The binder, a nanobody, covers a largely hydrophobic surface on a death-on-curing family toxin from a type II toxin-antitoxin system of Paracoccaceae. This surface comprises the target's N-terminal segment, the helix that follows it, a later helix and the C-terminal arginine.

Target sequence: MILPDAATLRIFHDAQLKRFGGAPGLRDPGLLEAAVGRVHSALAYVEMDAVEAAAMLCHAVLKNHAFVDGNKRTAYGALVMVLAGNGLRLKAGDMEIADMILTAAGSQDGHDVIADWLRPRVDAR

Starting nanobody: QVQLQESGGGLVQPGGSLRLSCAASGSDTLIFAHGWYRQVPGKERELVATIKGPTSKSFADSARGRFTISRGNAKNTVYLQMNNLKPEDTAVYYCWSLWFGFVISETWGQGTQVTVSS

The predicted pose of the binder on its target:
């Protein structure tokens, strides 16, 4: 399973803020490491496909909220990196994706809701 | 923009080996991952192998144990070492990269033909 590490997510986050705005900063590096570590730990103990891994990482980045700003953009980037790195393509419009991310960020639902949203919208790359 | 150029394809007998090369060039951007895909005419393209950094690698079941993916010393070259080739490995092989500058983007090479035949 190809996954971004915390360093890659931090670099992506910083680039997004530089180009599209927002307050820079990583509030808690440990929370970012924990988001990535949760997915690695799950892969060690349960069978999980790339859709589930992408959903779990996306959810963990959203909920751990390690950055001052840009957590949603970083969570979306993480989702795309996992899907594309493992041979999958997300077929959805930008507004549809943005709405899903915003809903997930404000919800108490688990990552399974994100995975269920992804499955009909993902195909081979 | 990242640009990719494949080389190393050709005709080989069953059981033989080939090494494909992919040279990446372009602007100052972060490359997240490189990969190799293949396509048999009339069929869907399929992932063969992906590499992230020097050590993170993934393989399709059809390639596992026979193929190796690696990066060159200059980091701008990616290799696919194909061993114990079979007639069903005959395809056009495409290099692929996922990178980010403005947004997350992908680039495909033009393809190199691999033919495994007696």
């Amino acid at each position: 399973m190809i996954l971004p590490d915390a360093a890659t997510l931090r670099i992506f986050h910083d680039a997004q803020l530089k180009r599209f705005g927002g307050a820079p900063g990583l509030r808690d590096p440990g929370l970012l490491e924990a988001a990535v570590g949760r997915v690695h730990s799950a892969l060690a103990y349960v069978e999980m496909d790339a859709v589930e891994a992408a959903a779990m990482l996306c959810h963990a980045v959203l909920k751990n909220h390690a950055f001052v700003d840009g957590n949603k953009r970083t969570a979306y980037g993480a989702l795309v990196m996992v899907l594309a790195g493992n041979g999958l393509r997300l077929k959805a419009g930008d507004m549809e994706i943005a709405d899903m991310i915003l809903t997930a960020a404000g919800s108490q639902d688990g990552h399974d809701v994100i995975a269920d949203w992804l499955r009909p919208r993902v195909d081979a790359r | 923009q990242v640009q990719l150029q494949e080389s190393g394809g050709g005709l080989v007998q069953p059981g033989g080996s080939l090494r494909l090369s992919c040279a990446a060039s372009g602007s100052d951007t972060l490359i997240f991952a490189h990969g190799w895909y293949r396509q048999v005419p009339g069929k869907e393209r399929e992932l063969v192998a992906t590499i992230k950094g020097p050590t993170s690698k993934s393989f399709a079941d059809s390639a596992r144990g026979r193929f190796t993916i690696s990066r060159g010393n200059a980091k701008n070259t990616v290799y696919l070492q194909m061993n114990n080739l079979k007639p069903e490995d005959t395809a056009v092989y495409y290099c692929w990269s996922l990178w980010f500058g403005f947004v997350i983007s992908e680039t495909w090479g033009q393809g190199t033909q691999v033919t495994v035949s007696s």

All structures and outcomes described here are computed predictions, not laboratory measurements. Residues are numbered sequentially along each chain, without an antibody numbering scheme. Each round modifies the template, the best design so far, and replacements carry forward only where stated.

Round 1 changes both phenylalanine 100 and phenylalanine 102 to tryptophan in CDR3. The former touches target Thr8, Phe12 and Met81, and the latter target Arg19 and Phe20. Predicted affinity decreases sharply. The variant cannot be placed reliably on the target; the larger rings may fit poorly, but this round does not separate their effects.

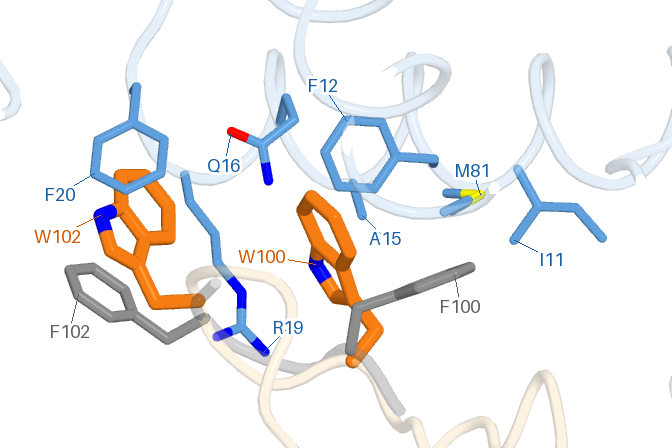
Phenylalanines 100 and 102 (gray) to tryptophan (orange), overlaid on the earlier pose near target Phe12, Arg19, Phe20 and Met81 (blue). Throughout, dashed lines are the polar contacts of just the one model drawn; the description keeps to bonds found in a majority of the models.

Round 2 changes serine 58 to threonine in CDR2, where the serine rests against target Ile2. The result is a large decrease in predicted affinity, with no dependable binding geometry. A branched side chain may be awkward here, though no contacts are available to explain so large an effect.

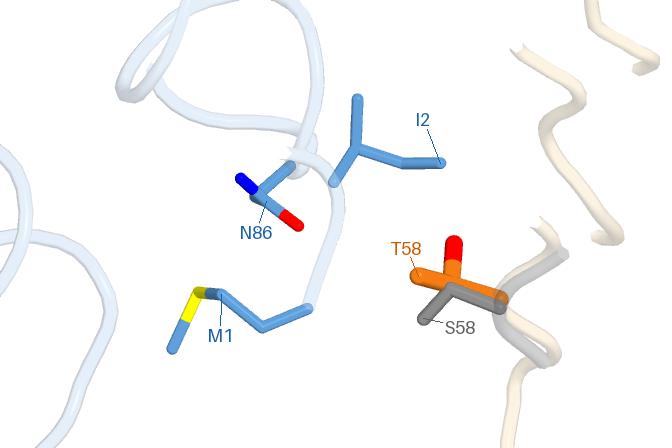
Serine 58 to threonine, beside target Met1, Ile2 and Asn86.

Round 3 combines lysine 52 to arginine in CDR2 with tryptophan 96 to phenylalanine in CDR3. The lysine touches target Ile2 and Leu3 and forms a salt bridge with Asp5, while the tryptophan lies against target Ala84 and Arg125. Predicted affinity decreases steeply. Although both replacements preserve chemical class, the modelled complex becomes uncertain, and neither can be blamed alone.

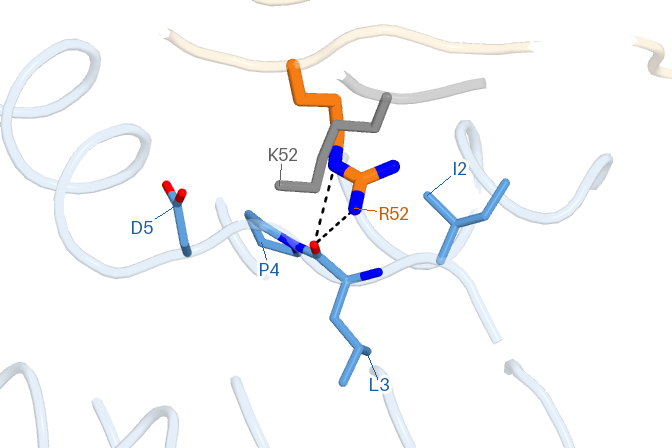
Lysine 52 to arginine, with target Ile2, Leu3, Pro4 and Asp5.

Round 4 changes phenylalanine 32 to methionine. This CDR1 ring sits among target Ile2, Leu3, Pro4, Thr8 and Met81. Predicted affinity decreases greatly, and no trustworthy pose emerges. A flexible chain probably cannot fill this nonpolar site as a flat, rigid ring does.

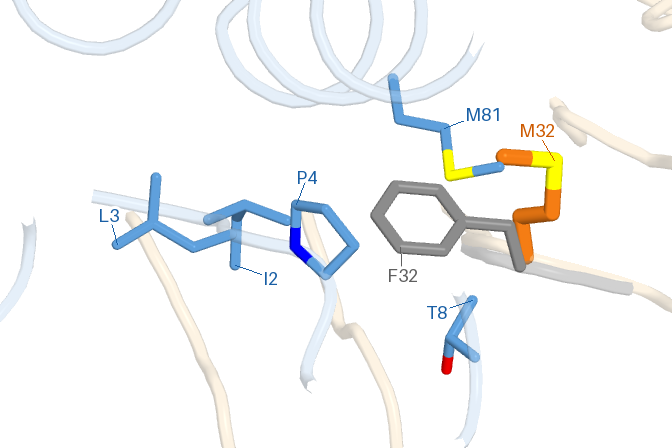
Phenylalanine 32 to methionine, overlaid on the earlier pose near target Ile2, Pro4, Thr8 and Met81.

Round 5 pairs leucine 30 to proline in CDR1 with phenylalanine 102 to leucine. The old residues contact target Ile11 and the Arg19–Phe20 pair, respectively. A large decrease in predicted affinity follows. Both new residues keep those partners, and binder Leu102 adds a backbone hydrogen bond to target Gln16, but binder Trp96 loses target Arg125. These modest differences do not readily explain the result.

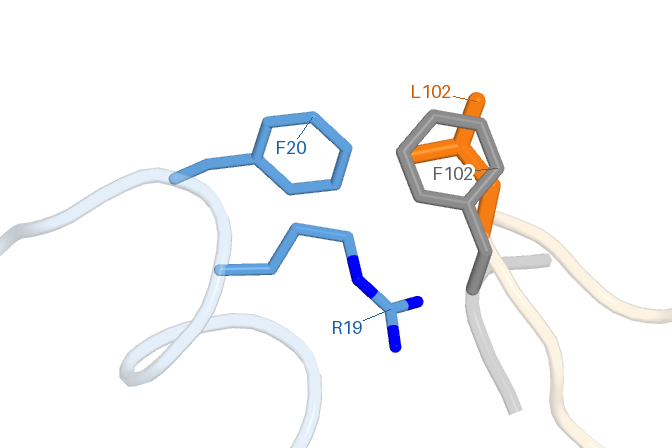
Phenylalanine 102 to leucine, beside target Arg19 and Phe20.

Round 6 changes phenylalanine 102 to tryptophan alone, at its contact with target Arg19 and Phe20. Predicted affinity again decreases sharply, and the binder's placement is unresolved. This replacement could therefore account for the loss in round 1, perhaps because the starting pose accommodates the larger ring poorly.

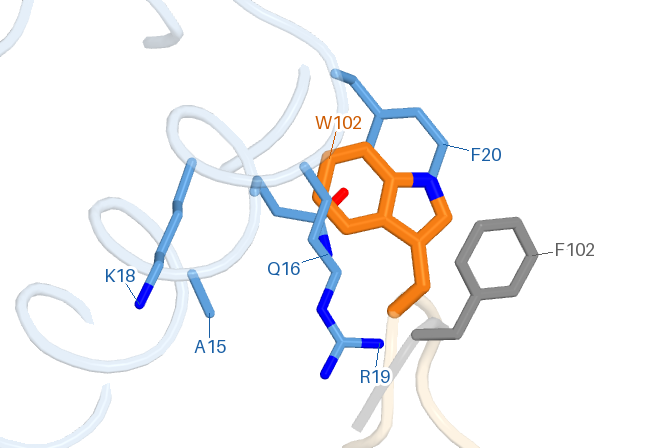
Phenylalanine 102 to tryptophan, overlaid on the earlier pose near target Gln16, Arg19 and Phe20.

Round 7 changes lysine 52 to leucine, replacing the side chain that touches target Ile2 and Leu3 and pairs with Asp5. Predicted affinity increases, and the variant becomes the template. Binder Leu52 gives up the salt bridge and nestles against target Ile2, Leu3, Pro4 and Met81. The pose shifts: binder Leu30 moves from target Ile11 to Ala15, Arg19 and Phe20, and binder Phe32 leaves target Ile2 and Leu3. Covering this nonpolar patch appears to be worth more than the charge pair.

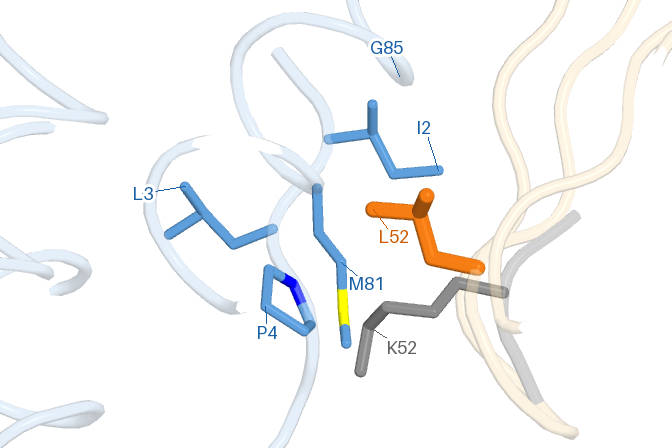
Lysine 52 to leucine, with the old binder overlaid on the new pose near target Ile2, Leu3, Pro4 and Met81.

Round 8 changes leucine 30 to tyrosine, at a position now facing target Ala15, Arg19 and Phe20. Predicted affinity decreases. The tyrosine retains only Ala15. Binder Phe100 gains target Gln16 and Phe20, but binder Phe32 loses target Ile11 and Ala15, and binder Thr50 loses its hydrogen bond to target Gly85. The bulkier ring may displace the neighboring loops.

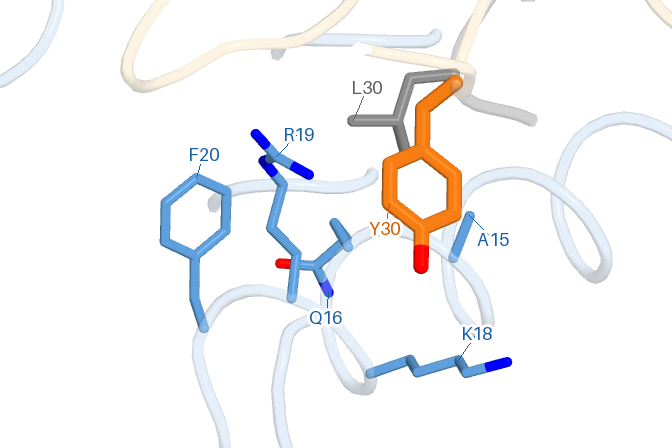
Leucine 30 to tyrosine, near target Ala15, Arg19 and Phe20.

Round 9 changes isoleucine 104 to phenylalanine in CDR3. In the template, the isoleucine touches target Tyr76 and Val80. The replacement increases predicted affinity and is carried forward. The ring keeps both partners and adds target Phe12, Gly77 and Met81, suggesting that it fills the space between the two helices. Binder Leu98 also gains target Val80 and Met81, and binder Phe32 gains target Thr8, although binder Leu30 loses its contacts from round 7.

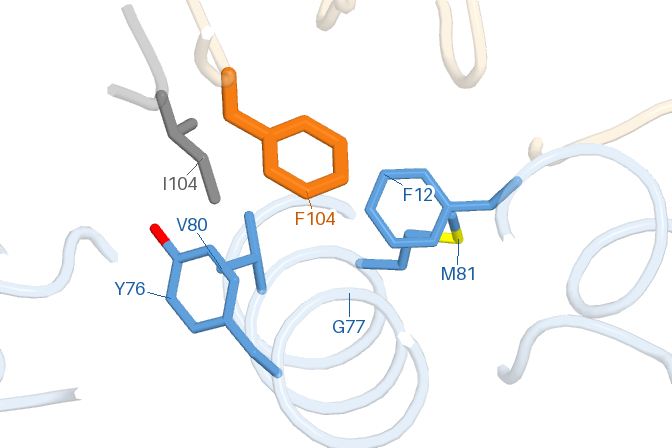
Isoleucine 104 to phenylalanine, among target Phe12, Tyr76, Gly77, Val80 and Met81.

Round 10 changes phenylalanine 102 to aspartate, where the ring now touches only target Phe20. Predicted affinity is essentially unchanged, so the template stands. The aspartate forms a salt bridge with target Arg19, which plausibly offsets the lost aromatic contact.

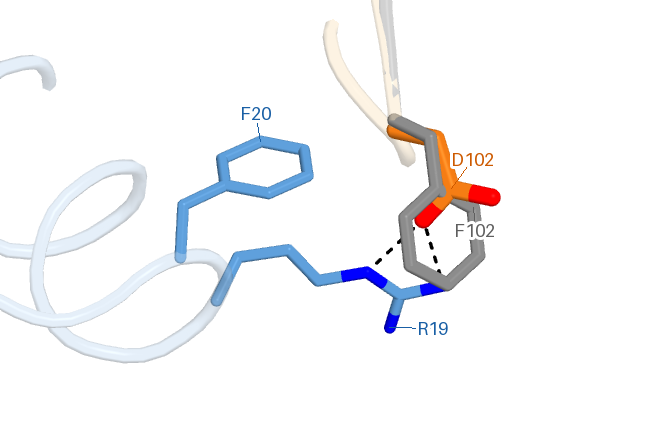
Phenylalanine 102 to aspartate, beside target Arg19 and Phe20.

Round 11 changes phenylalanine 32 to arginine amid target Thr8, Ile11, Phe12 and Met81. Predicted affinity decreases markedly. The arginine keeps all of these but Thr8, while binder Leu52 and Leu98 both lose target Met81, and Leu98 also loses target Ala84. New contacts from binder Thr55 to target Asp5 and from binder Val103 to target Asp94 do not compensate. Placing a charge in this hydrophobic cluster is the likely cost.

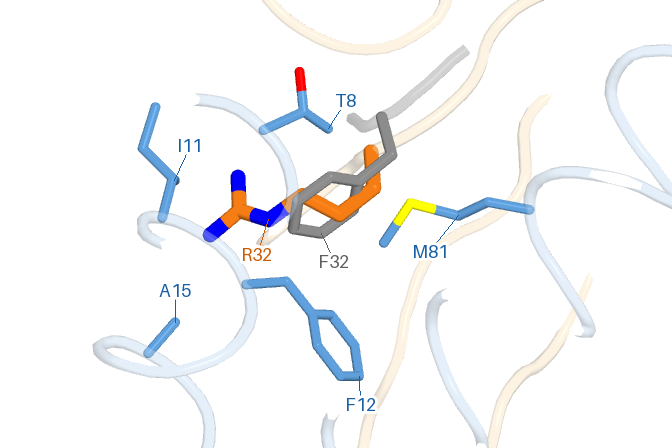
Phenylalanine 32 to arginine, among target Thr8, Ile11, Phe12 and Met81.

Round 12 changes leucine 98 to proline in CDR3, where the leucine covers target Val80, Met81 and Ala84. There is a steep decrease in predicted affinity. Proline reaches only Ala84, and the loop's contacts rearrange: among other changes, binder Gly101 loses a backbone hydrogen bond to target Arg19, while binder Phe104 gains one to target Tyr76. Both the shorter reach and the constrained backbone of proline may contribute.

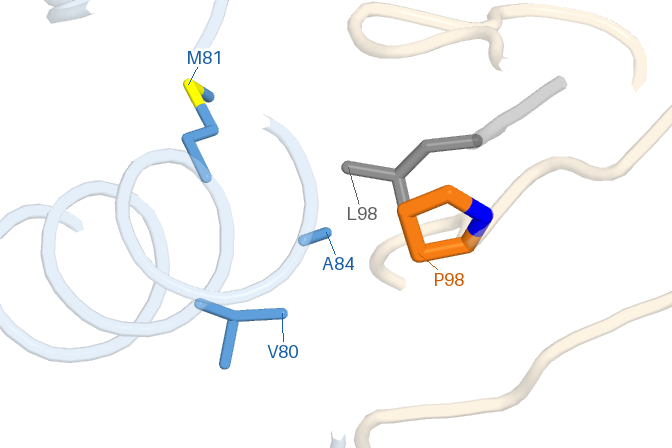
Leucine 98 to proline, against target Val80, Met81 and Ala84.

Round 13 changes threonine 50 to leucine in CDR2. The threonine hydrogen-bonds to the backbone of target Gly85. Predicted affinity decreases. Leucine still touches Gly85 but has no hydroxyl to make the bond, and framework Leu47 of the binder loses target Asn86. This stretch of target backbone seems to prefer a small polar partner.

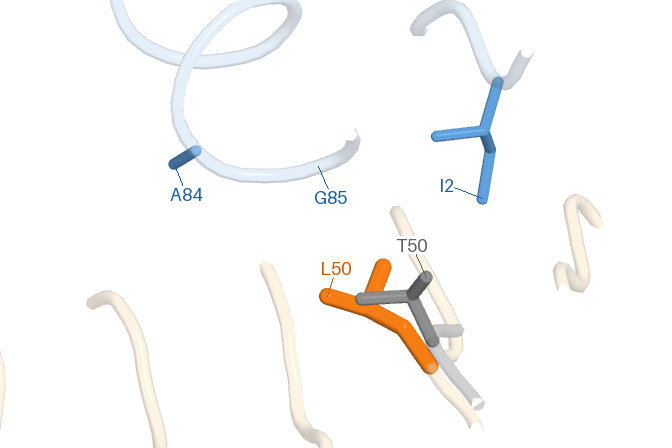
Threonine 50 to leucine, near target Ile2, Ala84 and Gly85.

Round 14 combines isoleucine 51 to valine in CDR2 with phenylalanine 100 to leucine. The isoleucine only grazes target Ile2, whereas the phenylalanine contacts target Phe12 and Gln16. Predicted affinity holds about level, and neither replacement is kept. Binder Val51 has no consistent partner, while Leu100 meets target Phe12, Ala15 and Arg19, with a backbone hydrogen bond to the last. Gains at binder Phe102 and Val103 may balance losses at binder Leu47 and Leu98.

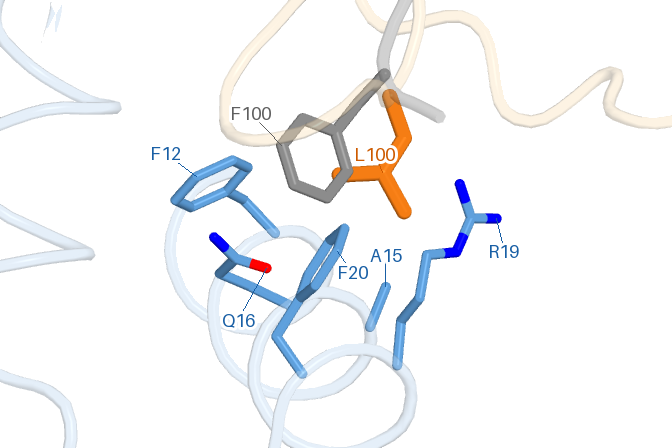
Phenylalanine 100 to leucine, near target Phe12, Ala15, Gln16 and Arg19.

Round 15 changes leucine 52 to phenylalanine on the patch formed by target Ile2, Leu3, Pro4 and Met81. The outcome is a decrease in predicted affinity. The ring keeps these partners and adds target Gly85, but binder Ser56 loses its hydrogen bond to the backbone of target Leu3, and binder Leu98 loses target Val80. A rigid ring may be too bulky to let its neighbors settle.

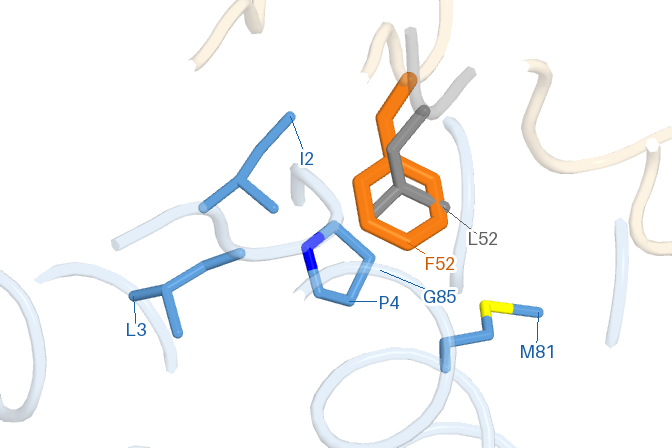
Leucine 52 to phenylalanine, with target Ile2, Leu3, Pro4, Met81 and Gly85.

Round 16 changes serine 56 to lysine in CDR2. The serine touches target Ile2 and hydrogen-bonds to the Leu3 backbone. Predicted affinity stays about the same, and the template is retained. The lysine merely brushes target Ile2, Leu3, Asp5 and His40, suggesting that the serine's hydrogen bond is not essential.

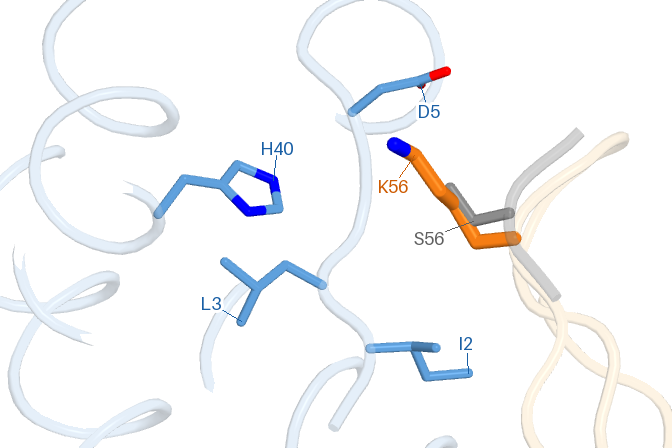
Serine 56 to lysine, near target Ile2, Leu3, Asp5 and His40.

Round 17 changes both phenylalanine 32 and phenylalanine 102 to tryptophan. The former contacts target Thr8, Ile11, Phe12 and Met81, and the latter target Phe20. Predicted affinity decreases. All these contacts persist, binder Trp102 adds target Arg19, and binder Val103 reaches target Asp94. The contacts therefore do not explain the loss, and the share of each replacement is unknown.

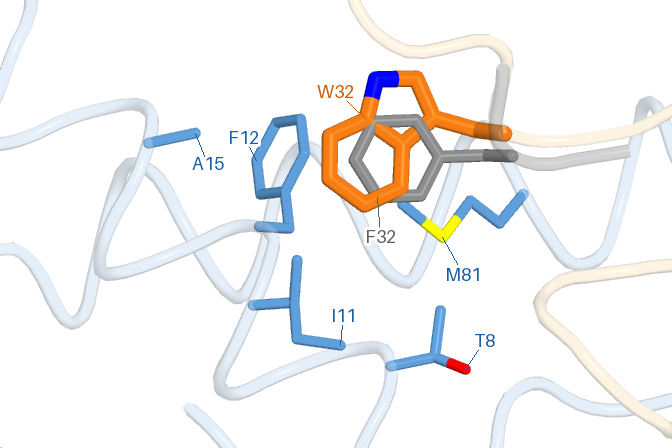
Phenylalanine 32 to tryptophan, among target Thr8, Ile11, Phe12 and Met81.

Round 18 combines leucine 52 to methionine with serine 56 to asparagine. The leucine lies against target Ile2, Leu3, Pro4 and Met81, while the serine touches target Ile2 and bonds to the Leu3 backbone. Predicted affinity increases, and both replacements enter the template. Binder Met52 keeps every partner but Leu3, and Asn56 preserves the serine's interactions. Binder Ser58 gains a hydrogen bond to the backbone of target Met1, binder Thr50 and Leu30 pick up target Ile2 and Ile11, respectively, and binder Tyr37 loses target Arg125. Together the replacements may seat CDR2 better along the target's N-terminus, though neither is tested alone.

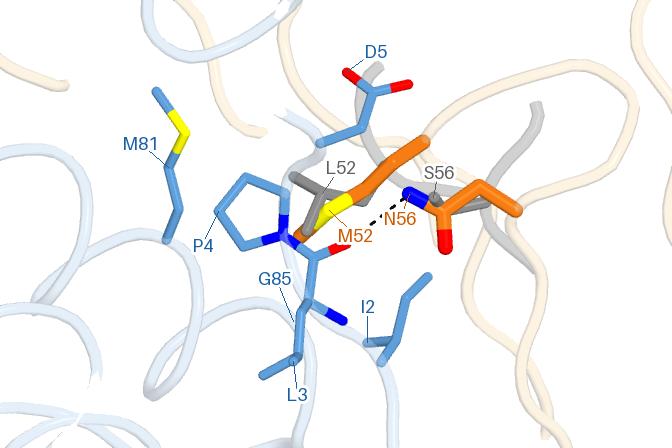
Leucine 52 to methionine and serine 56 to asparagine, with target Ile2, Leu3, Pro4 and Met81.

The best design overall comes from round 18 and differs from the start by lysine 52 to methionine, serine 56 to asparagine and isoleucine 104 to phenylalanine. Its predicted affinity is far higher than that of the starting nanobody, and its interface is modelled with confidence.

Final nanobody: QVQLQESGGGLVQPGGSLRLSCAASGSDTLIFAHGWYRQVPGKERELVATIMGPTNKSFADSARGRFTISRGNAKNTVYLQMNNLKPEDTAVYYCWSLWFGFVFSETWGQGTQVTVSS

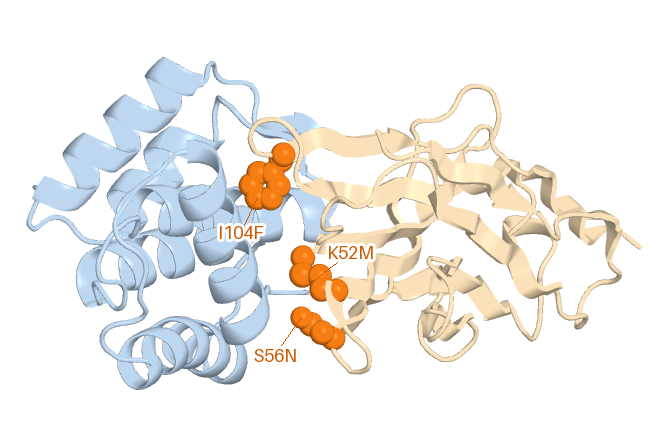
The whole final complex, with the target in pale blue, the binder in pale orange and the side chains that differ from the start as orange spheres.

The predictions favor a binder that covers target Phe12 and Met81 and their neighbors with well-fitted nonpolar side chains: phenylalanine at binder positions 32 and 104, leucine at 98, and leucine or methionine at 52. Around this core, they favor compact polar residues, with binder Thr50, Asn56 and Ser58 bonding to the target backbone at Gly85, Leu3 and Met1, respectively. Binder Trp96 and Glu106 hold target Arg125 through packing and a salt bridge, though neither is varied alone. There is some latitude at binder position 56, which accepts lysine, at 102, which accepts aspartate, and at 100, which accepts leucine alongside valine 51. The predictions disfavor arginine or methionine at binder position 32, proline at 98, and added bulk in the form of tyrosine at 30, leucine at 50, phenylalanine at 52, threonine at 58 or tryptophan at 102.